The target is the FDX-ACB domain of the beta subunit of phenylalanine–tRNA ligase from Staphylococcus haemolyticus. The site considered here spans helical surface and neighbouring strands and loops, with a mixture of hydrophobic, polar and charged side chains.

Target sequence: PKFPGVTRDIALEVNHDVPSSELKQIIHNNGEDILQSTLVFDVYEGEHLEKGKKSVAIRLNYLDTEDTLTDERVSKIHDKILEALQAQGATIR

The starting binder is a nanobody of 115 residues: QLQLVESGGGLVQAGGSMRLSCAASRNIVYIIYGWHRQAPGKQRELVAKIAVLARDVADSVKGRFTISRDNTKNTVYLQMNSLKVEDTAVYYCAAYDASSGQQYWGQGTQVTVSS

In silico complex, binder last:
Amino acid sequence: PKFPGVTRDIALEVNHDVPSSELKQIIHNNGEDILQSTLVFDVYEGEHLEKGKKSVAIRLNYLDTEDTLTDERVSKIHDKILEALQAQGATIR
Amino acid sequence: QLQLVESGGGLVQAGGSMRLSCAASRNIVYIIYGWHRQAPGKQRELVAKIAVLARDVADSVKGRFTISRDNTKNTVYLQMNSLKVEDTAVYYCAAYDASSGQQYWGQGTQVTVSS
């Protein structure tokens, strides 16, 4: 790509039966034109979590194909994504 | 508009079980359902909540109450086990549409737990 991208990792605590596709859908619905991809790279269902929950780690890749992304723009969109996830019950770790 | 109709309340002996149902008049994408209760002289309190990514119950009922939903029937359930006299209250179904900020309430159903 012509300009550098920005990567942010998040970890979410959600019910164990939530499919990754539902998480990705909420994230992409709120990522506007700069969210290029999401990758689930870890899932943890251990004794350190409340029963019935899992932790899902997701890598978000942001890119603007026409200009260099500002930290302010990435942070605004990233916060919007986190707020949408929290509204639907996710705990941001 | 969304209408919520509770059913399943009544009289039950302590230690017993009861299941409340809340039928919604239509489906709203990403709607959040909750059960609240209000005992005489007390403030209404959240008992259970179910959203797309998580469900949870209040600490006071953890291990005894379970919330679930059947999307094919637009119905939310509260399963109440090991009931105690202090669970006596009017139970209200609530729905919250995060996209519009709109909150909806049912009329309530009485649950009475006798010793």
């Amino acid at each position: 790509p012509k300009f550098p991208g920005v990567t942010r990792d998040i970890a979410l605590e959600v019910n164990h039966d939530v499919p990754s596709s539902e998480l990705k859908q909420i994230i992409h619905n709120n990522g506007e034109d700069i969210l290029q991809s999401t990758l689930v790279f870890d899932v943890y269902e251990g004794e350190h979590l409340e029963k019935g929950k899992k932790s899902v780690a997701i890598r978000l890749n942001y890119l603007d194909t026409e200009d260099t992304l500002t930290d302010e723009r990435v942070s605004k969109i990233h916060d919007k994504i986190l707020e949408a996830l929290q509204a639907q019950g996710a705990t941001i770790r | 508009q969304l209408q919520l109709v509770e059913s399943g309340g009544g009289l039950v002996q302590a230690g017993g079980s009861m299941r409340l149902s809340c039928a919604a008049s239509r489906n709203i994408v990403y709607i959040i359902y909750g059960w609240h209760r209000q005992a005489p002289g007390k403030q209404r309190e959240l008992v259970a909540k179910i959203a797309v990514l998580a469900r949870d119950v209040a600490d006071s009922v953890k291990g005894r109450f379970t919330i679930s939903r059947d999307n094919t029937k637009n119905t939310v359930y509260l399963q109440m086990n090991s009931l105690k006299v202090e669970d006596t209250a009017v139970y209200y179904c609530a729905a919250y549409d995060a996209s519009s900020g709109q909150q909806y309430w049912g009329q309530g159903t009485q649950v009475t737990v006798s010793s």

All structures and outcomes here are computed, and none has been confirmed by experiment. Numbering runs sequentially along each chain and follows no antibody scheme. Each mutant is made from, and compared with, the best design so far, called the working design.

## Mutant 1

True or false: phenylalanine in place of Tyr30, in CDR1, is predicted to cost the binder some binding.

Result: False; predicted binding is about the same, and Tyr30 stays. Removing the hydroxyl ends a hydrogen bond to target Glu22. The ring still lies against target Ile26 and trades packing on Gln88 for Gln25 and Asn29, while a backbone hydrogen bond to target Gln88 persists. The hydroxyl appears dispensable.

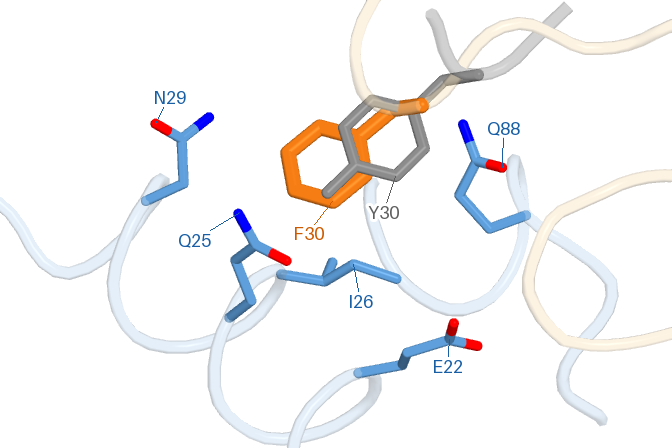
Phenylalanine (orange) in place of Tyr30 (gray), with target Glu22, Gln25, Ile26, Asn29 and Gln88 (blue). Dashes in these pictures mark polar contacts in a single prediction; the description keeps to bonds found in a majority of the models.

## Mutant 2

Is the mutant with tyrosine in place of Val29, in CDR1, predicted to bind more strongly?

Result: No, it appears comparable, and the working design is unchanged. Valine has no steady contact, whereas the longer tyrosine reaches target Glu22, resting against it and forming a hydrogen bond. Other hydrogen bonds appear too, but binder Leu53 loses contact with target Val14, which may offset the gains.

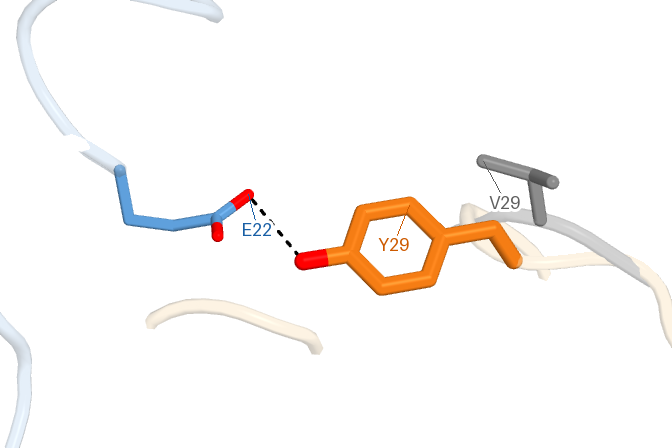
Tyrosine in place of Val29, with target Glu22.

## Mutant 3

Do phenylalanine in place of Tyr30, valine in place of Ile32, isoleucine in place of Val52 and proline in place of Ala98 together improve affinity?

Result: Yes, predicted affinity is better, and all four mutations enter the working design. In CDR3, Pro98 settles against target Ala87, which alanine only grazed, and may stiffen the loop. In CDR2, Ile52 preserves valine's contacts with target Glu22 and Gln88. In CDR1, Phe30 retains only the backbone hydrogen bond to target Gln88, and position 32 stays peripheral. No single mutation can take the credit.

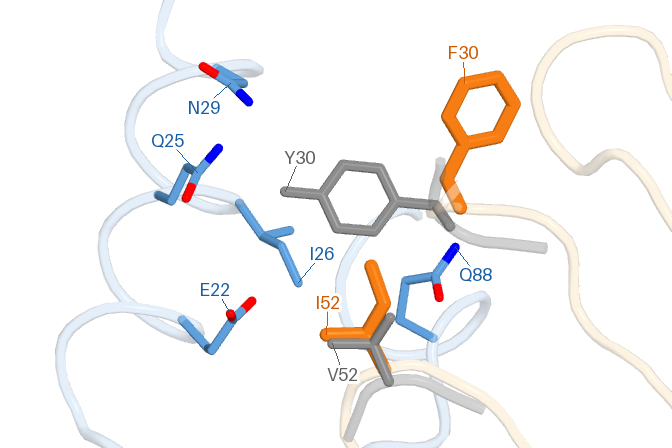
Isoleucine in place of Val52 and phenylalanine in place of Tyr30, with target Glu22, Ile26 and Gln88.

## Mutant 4

Is the grip weakened or strengthened by leucine in place of both Ala51 and Ile52, serine in place of Leu53 and tyrosine in place of Arg55?

Result: The predicted grip is greatly weakened, and the mutant is dropped. In the working design, these CDR2 residues form much of the interface: Leu53 nestles among target Val14, Leu23, Ile26, Leu85 and Gln88, and Arg55 makes a salt bridge with target Asp17. The mutant cannot be placed reliably. Losing both hydrophobic bulk and a charge pair is a plausible cause.

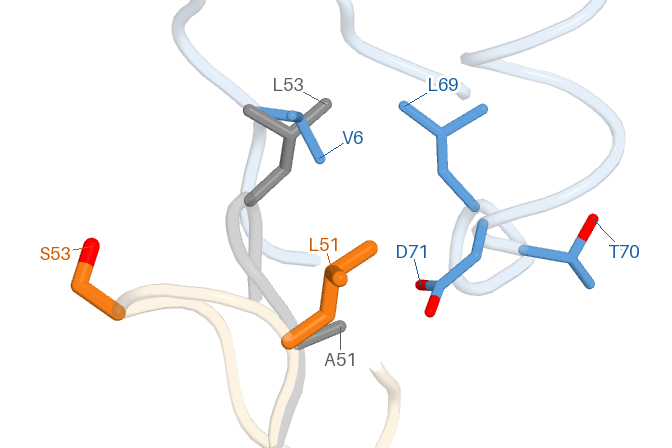
Serine in place of Leu53 and leucine in place of Ala51, with the working design overlaid on the mutant and target Val6, Leu69, Thr70 and Asp71 drawn.

## Mutant 5

What does threonine in place of Ala54, in CDR2, do to affinity?

Result: It lowers predicted affinity, so alanine stays. Threonine keeps alanine's contact with target Gly89 and adds one with target Val14, so the contacts alone do not explain the loss. A side chain branched so near the backbone may fit this close approach poorly.

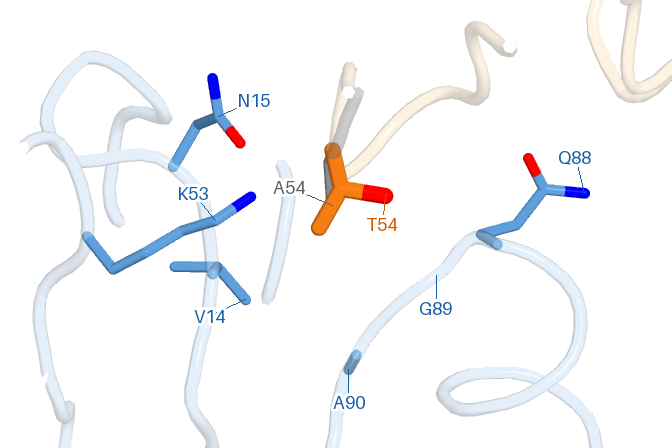
Threonine in place of Ala54, with target Val14, Asn15, Gln88 and Gly89.

## Mutant 6

Does methionine in place of Leu53 make the binder–target association less stable?

Result: Yes, the modelled association is far less stable, and leucine stays. Leu53 sits in the target's hydrophobic patch while its backbone hydrogen-bonds to the backbones of target Asn15 and Gln88. With methionine, no dependable binding arrangement emerges. Since methionine is also hydrophobic, this single mutation suggests that the patch needs leucine's compact, branched shape.

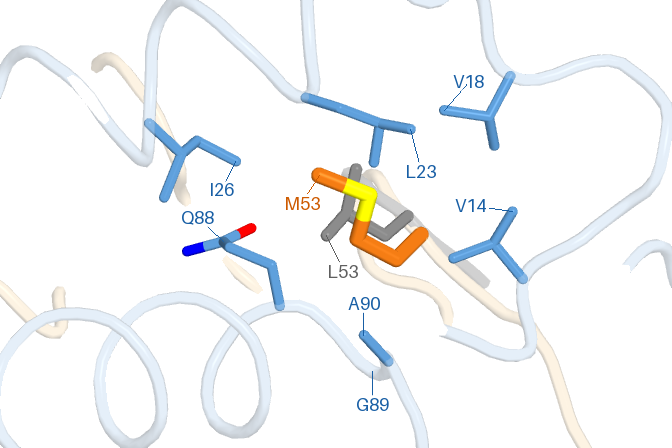
Methionine in place of Leu53, with target Val14, Val18, Leu23, Ile26 and Gln88.

## Mutant 7

True or false: histidine in place of Ala51, glutamate in place of Ile52 and lysine in place of both Leu53 and Asp56 would cost some binding.

Result: True; predicted binding falls sharply, and none is kept. Lys56 might have relieved the repulsion between binder Asp56 and target Glu50, though it forfeits a salt bridge to target Lys53. The mutant's position is too uncertain to tell. Putting a charge where binder Leu53 met hydrophobic side chains is probably costly, but the four effects cannot be separated.

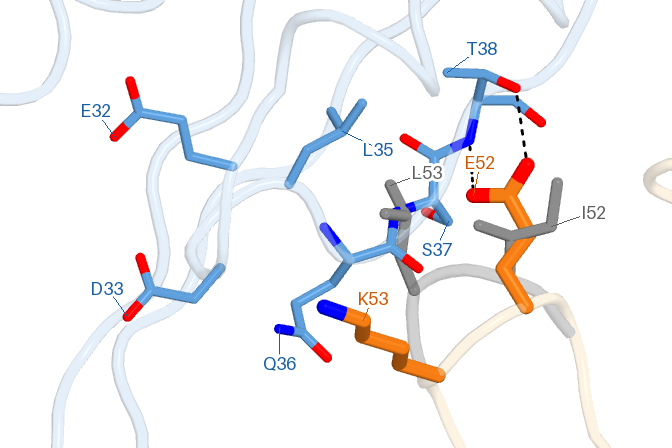
Lysine in place of Leu53 and glutamate in place of Ile52, with the working design overlaid on the mutant and target Glu32, Asp33, Leu35 and Gln36 drawn.

## Mutant 8

Is the mutant with glycine in place of Ala51 predicted to bind more strongly?

Result: No, it appears comparable, and alanine stays. Without the methyl group, position 51 only brushes target Gln88. Binder Phe30 and Ile52 gain packing on target Ile26, while binder Arg55 and Asp56 each lose a polar contact. These shifts may roughly cancel.

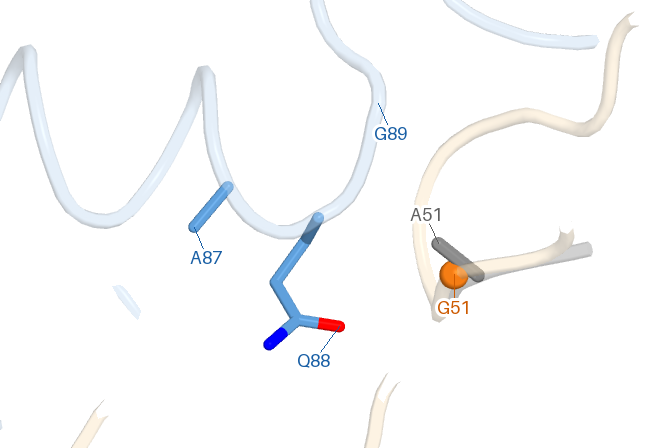
Glycine in place of Ala51, with target Ala87, Gln88 and Gly89.

## Mutant 9

Do glutamine in place of Ile52 and aspartate in place of Ala54 give better affinity than the working design has?

Result: No, predicted affinity is poorer, and both are dropped. Gln52 keeps isoleucine's contacts and adds target Ile26. Asp54 gains a salt bridge to target Lys53, but neighbouring binder Arg55 loses its links to target Asn15 and Asp17. As with threonine, enlarging position 54 may disturb the loop, although Gln52 could also be responsible.

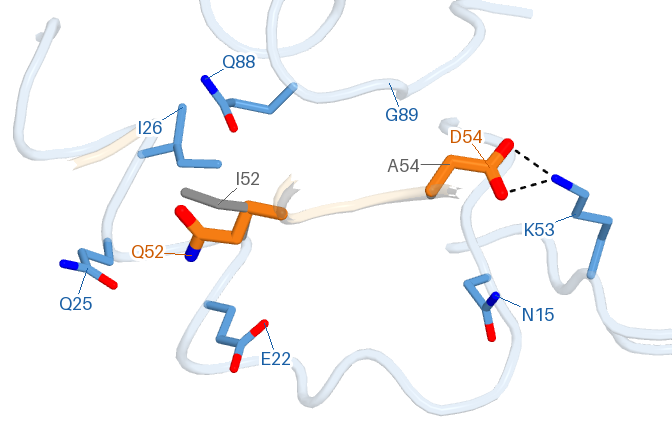
Glutamine in place of Ile52 and aspartate in place of Ala54, with target Glu22, Ile26, Lys53, Gln88 and Gly89.

## Mutant 10

Do tyrosine in place of Phe30 and threonine in place of Arg55 weaken or strengthen the grip?

Result: Neither; the predicted grip is essentially unchanged, and the working design stands. Tyr30 adds packing against target Ile26 and Gln88 and a hydrogen bond to target Asn29. Thr55 gives up the salt bridge to target Asp17 but has backbone hydrogen bonds with target Asn15 and Lys53. Either the bridge contributes little or the new contacts compensate.

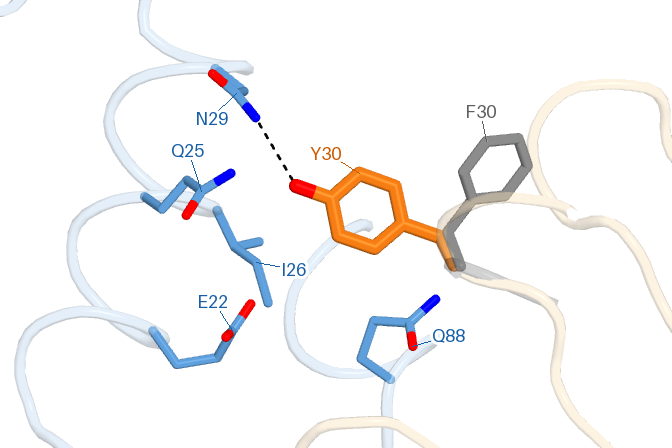
Tyrosine in place of Phe30, with target Ile26, Asn29 and Gln88.

## Mutant 11

What do tyrosine in place of Val29 and alanine in place of Ser99 do to affinity?

Result: They raise predicted affinity, and both join the working design. Tyr29 supplies a hydrogen bond to target Glu22 that valine cannot make. Position 99, in CDR3, has no lasting target contact before or after. The new bond is a tempting explanation, but Tyr29 alone made little difference in the starting design, so Ala99 or the mutations adopted since may matter.

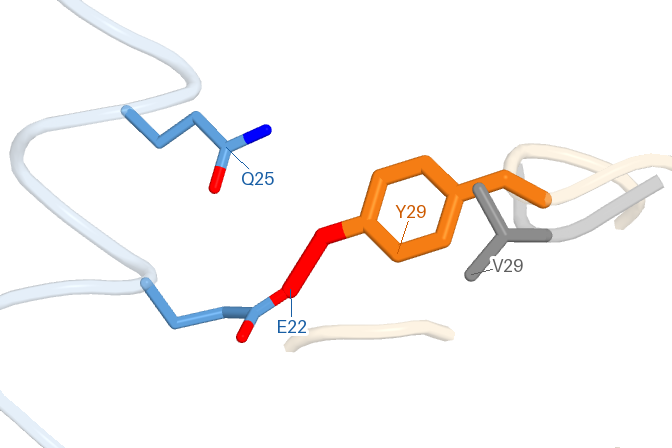
Tyrosine in place of Val29, with target Glu22 and Gln25.

## Mutant 12

Does tyrosine in place of Val32, in CDR1, make the association less stable?

Result: Yes, far less stable in the prediction, so valine stays. Valine skims target Ala87 and Gln88, and tyrosine skims only Ala87. Among several shifts elsewhere, binder Lys62 loses its salt bridge to target Glu50. The local contacts hardly explain so large a loss; the bulky ring may disturb how the binder's own loops sit.

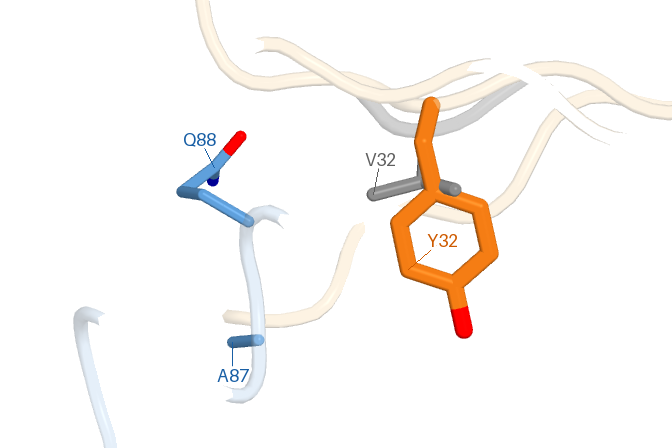
Tyrosine in place of Val32, with target Ala87 and Gln88.

## Mutant 13

True or false: threonine in place of Phe30 would cost the binder some binding.

Result: False; it is predicted to gain binding, and Thr30 enters the working design. Both residues make just a backbone hydrogen bond to target Gln88. The gain belongs to this mutation, but the contacts do not reveal why. Perhaps a small polar residue suits this position better than a ring that packs only inconsistently.

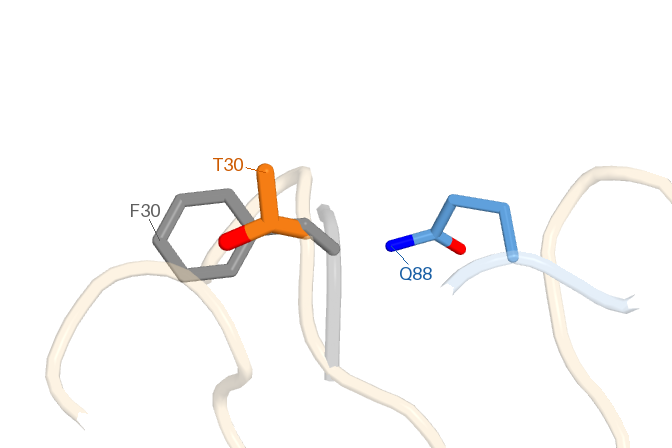
Threonine in place of Phe30, with target Gln88.

## Mutant 14

Is stronger binding predicted with glutamine in place of Tyr29, glycine in place of Ala51, isoleucine in place of Arg55 and glutamate in place of Asp56?

Result: No, predicted binding is much weaker, and none is kept. Position 29 loses its hydrogen bond to target Glu22, position 51 most of its contact with target Gln88, and position 55 its bonds to target Asn15 and Asp17. Glu56 avoids the like charge of target Glu50, evidently without compensating. Losses tolerated in separate mutants may add up.

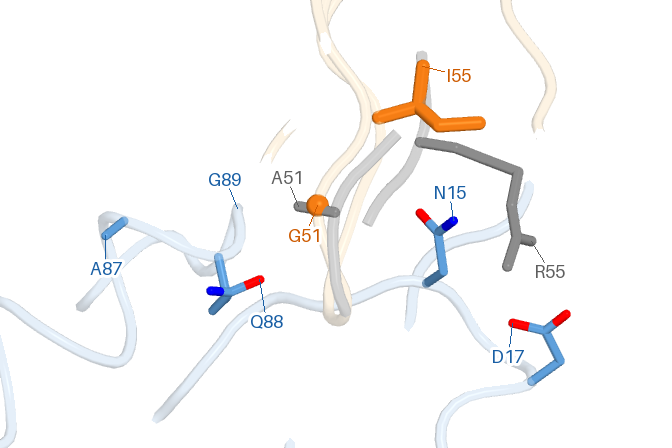
Isoleucine in place of Arg55 and glycine in place of Ala51, with target Asn15, Asp17 and Gln88.

## Mutant 15

Do leucine in place of both Val32 and Arg55, valine in place of Ala51 and asparagine in place of Leu53 give better affinity?

Result: No, predicted affinity is far poorer, and the working design stands. The mutant has no trustworthy placement from which to read contacts. Asparagine is near leucine in size, but its amide probably suits target Leu23, Ile26 and Leu85 poorly, and Leu55 has no charge to offer target Asp17. The other two mutations may contribute.

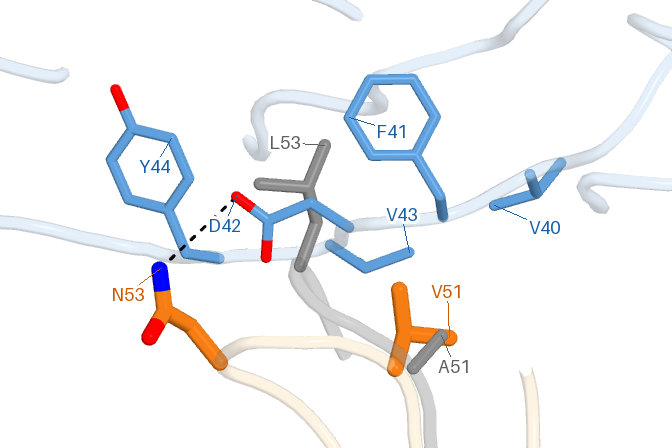
Asparagine in place of Leu53 and valine in place of Ala51, with the working design overlaid on the mutant and target Val40 through Tyr44 drawn.

## Mutant 16

Is the grip weakened or strengthened by asparagine in place of Tyr29, leucine in place of Val32, tyrosine in place of Ile52 and glutamine in place of Leu53?

Result: The modelled grip is severely weakened, and all four are dropped. The mutations replace both residues that lay against target Ile26, along with the tyrosine bonded to target Glu22, and where the mutant sits is unclear. Every replacement of Leu53 so far has ended this way, making it the leading suspect.

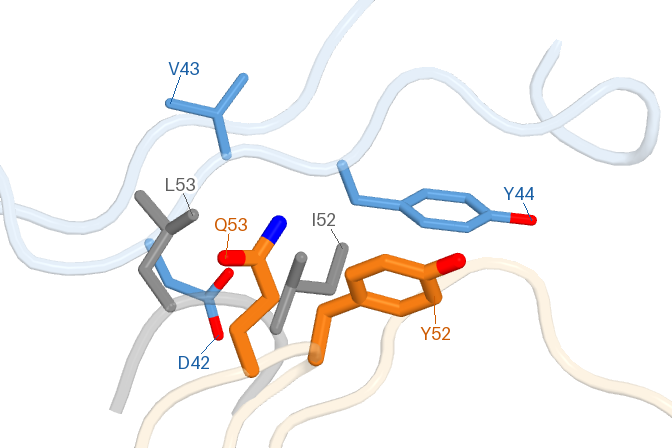
Glutamine in place of Leu53 and tyrosine in place of Ile52, with the working design overlaid on the mutant and target Asp42, Val43 and Tyr44 drawn.

## Mutant 17

What happens to affinity with leucine in place of Ile31, isoleucine in place of Val32, threonine in place of Arg55 and lysine in place of Gln102?

Result: Predicted affinity drops steeply, and none is kept. Thr55 hydrogen-bonds to target Asn15 and Lys53 but lacks the salt bridge to target Asp17. Positions 31 and 32 in CDR1 and 102 in CDR3 have little or no target contact, yet binder Ile52 slips off target Ile26, and binder Pro98 off target Ala87. Since Thr55 was tolerated in mutant 10, indirect effects on loop shape may be involved.

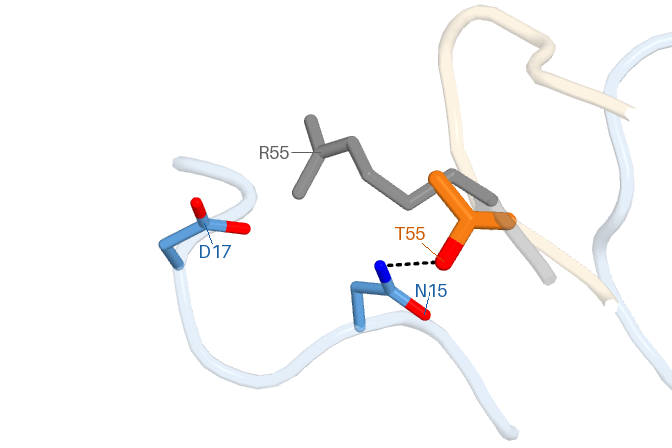
Threonine in place of Arg55, with target Asn15 and Asp17.

## What the predictions favor

The best design overall is mutant 13: QLQLVESGGGLVQAGGSMRLSCAASRNIYTIVYGWHRQAPGKQRELVAKIAILARDVADSVKGRFTISRDNTKNTVYLQMNSLKVEDTAVYYCAAYDPASGQQYWGQGTQVTVSS

It carries Tyr29, Thr30, Val32, Ile52, Pro98 and Ala99. It is predicted to bind far better than the starting design, with a confidently modelled interface.

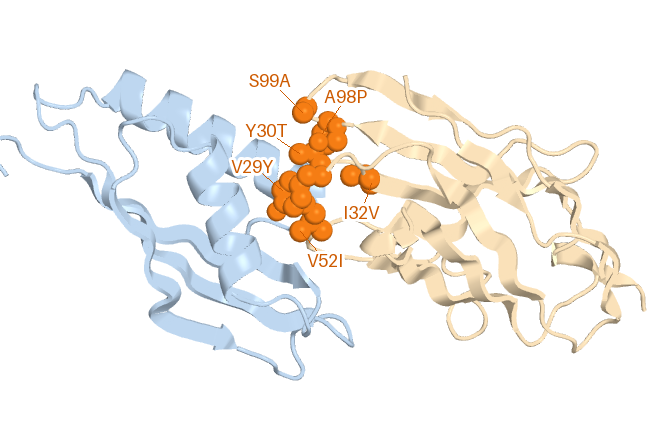
The final complex, with the target pale blue, the binder pale orange and side chains that differ from the start as orange spheres.

The predictions favor an interface carried by CDR2. Above all, they favor leucine at binder position 53, set among target Val14, Leu23, Ile26 and Leu85, with backbone bonds to target Asn15 and Gln88. Around it they favor a small residue at 51, a branched hydrophobic one at 52, and alanine at 54 against target Gly89. Binder Arg55 and framework Lys62 complement target Asp17 and Glu50, although threonine at 55 is tolerated in one combination.

At the edges, the favored binder has threonine at 30, tyrosine at 29 reaching target Glu22, and proline at 98 against target Ala87; the last two show gains only alongside other mutations. The predictions argue against replacing Leu53, even with methionine, enlarging Ala54, putting a bulky ring at 32, or giving up several peripheral contacts at once.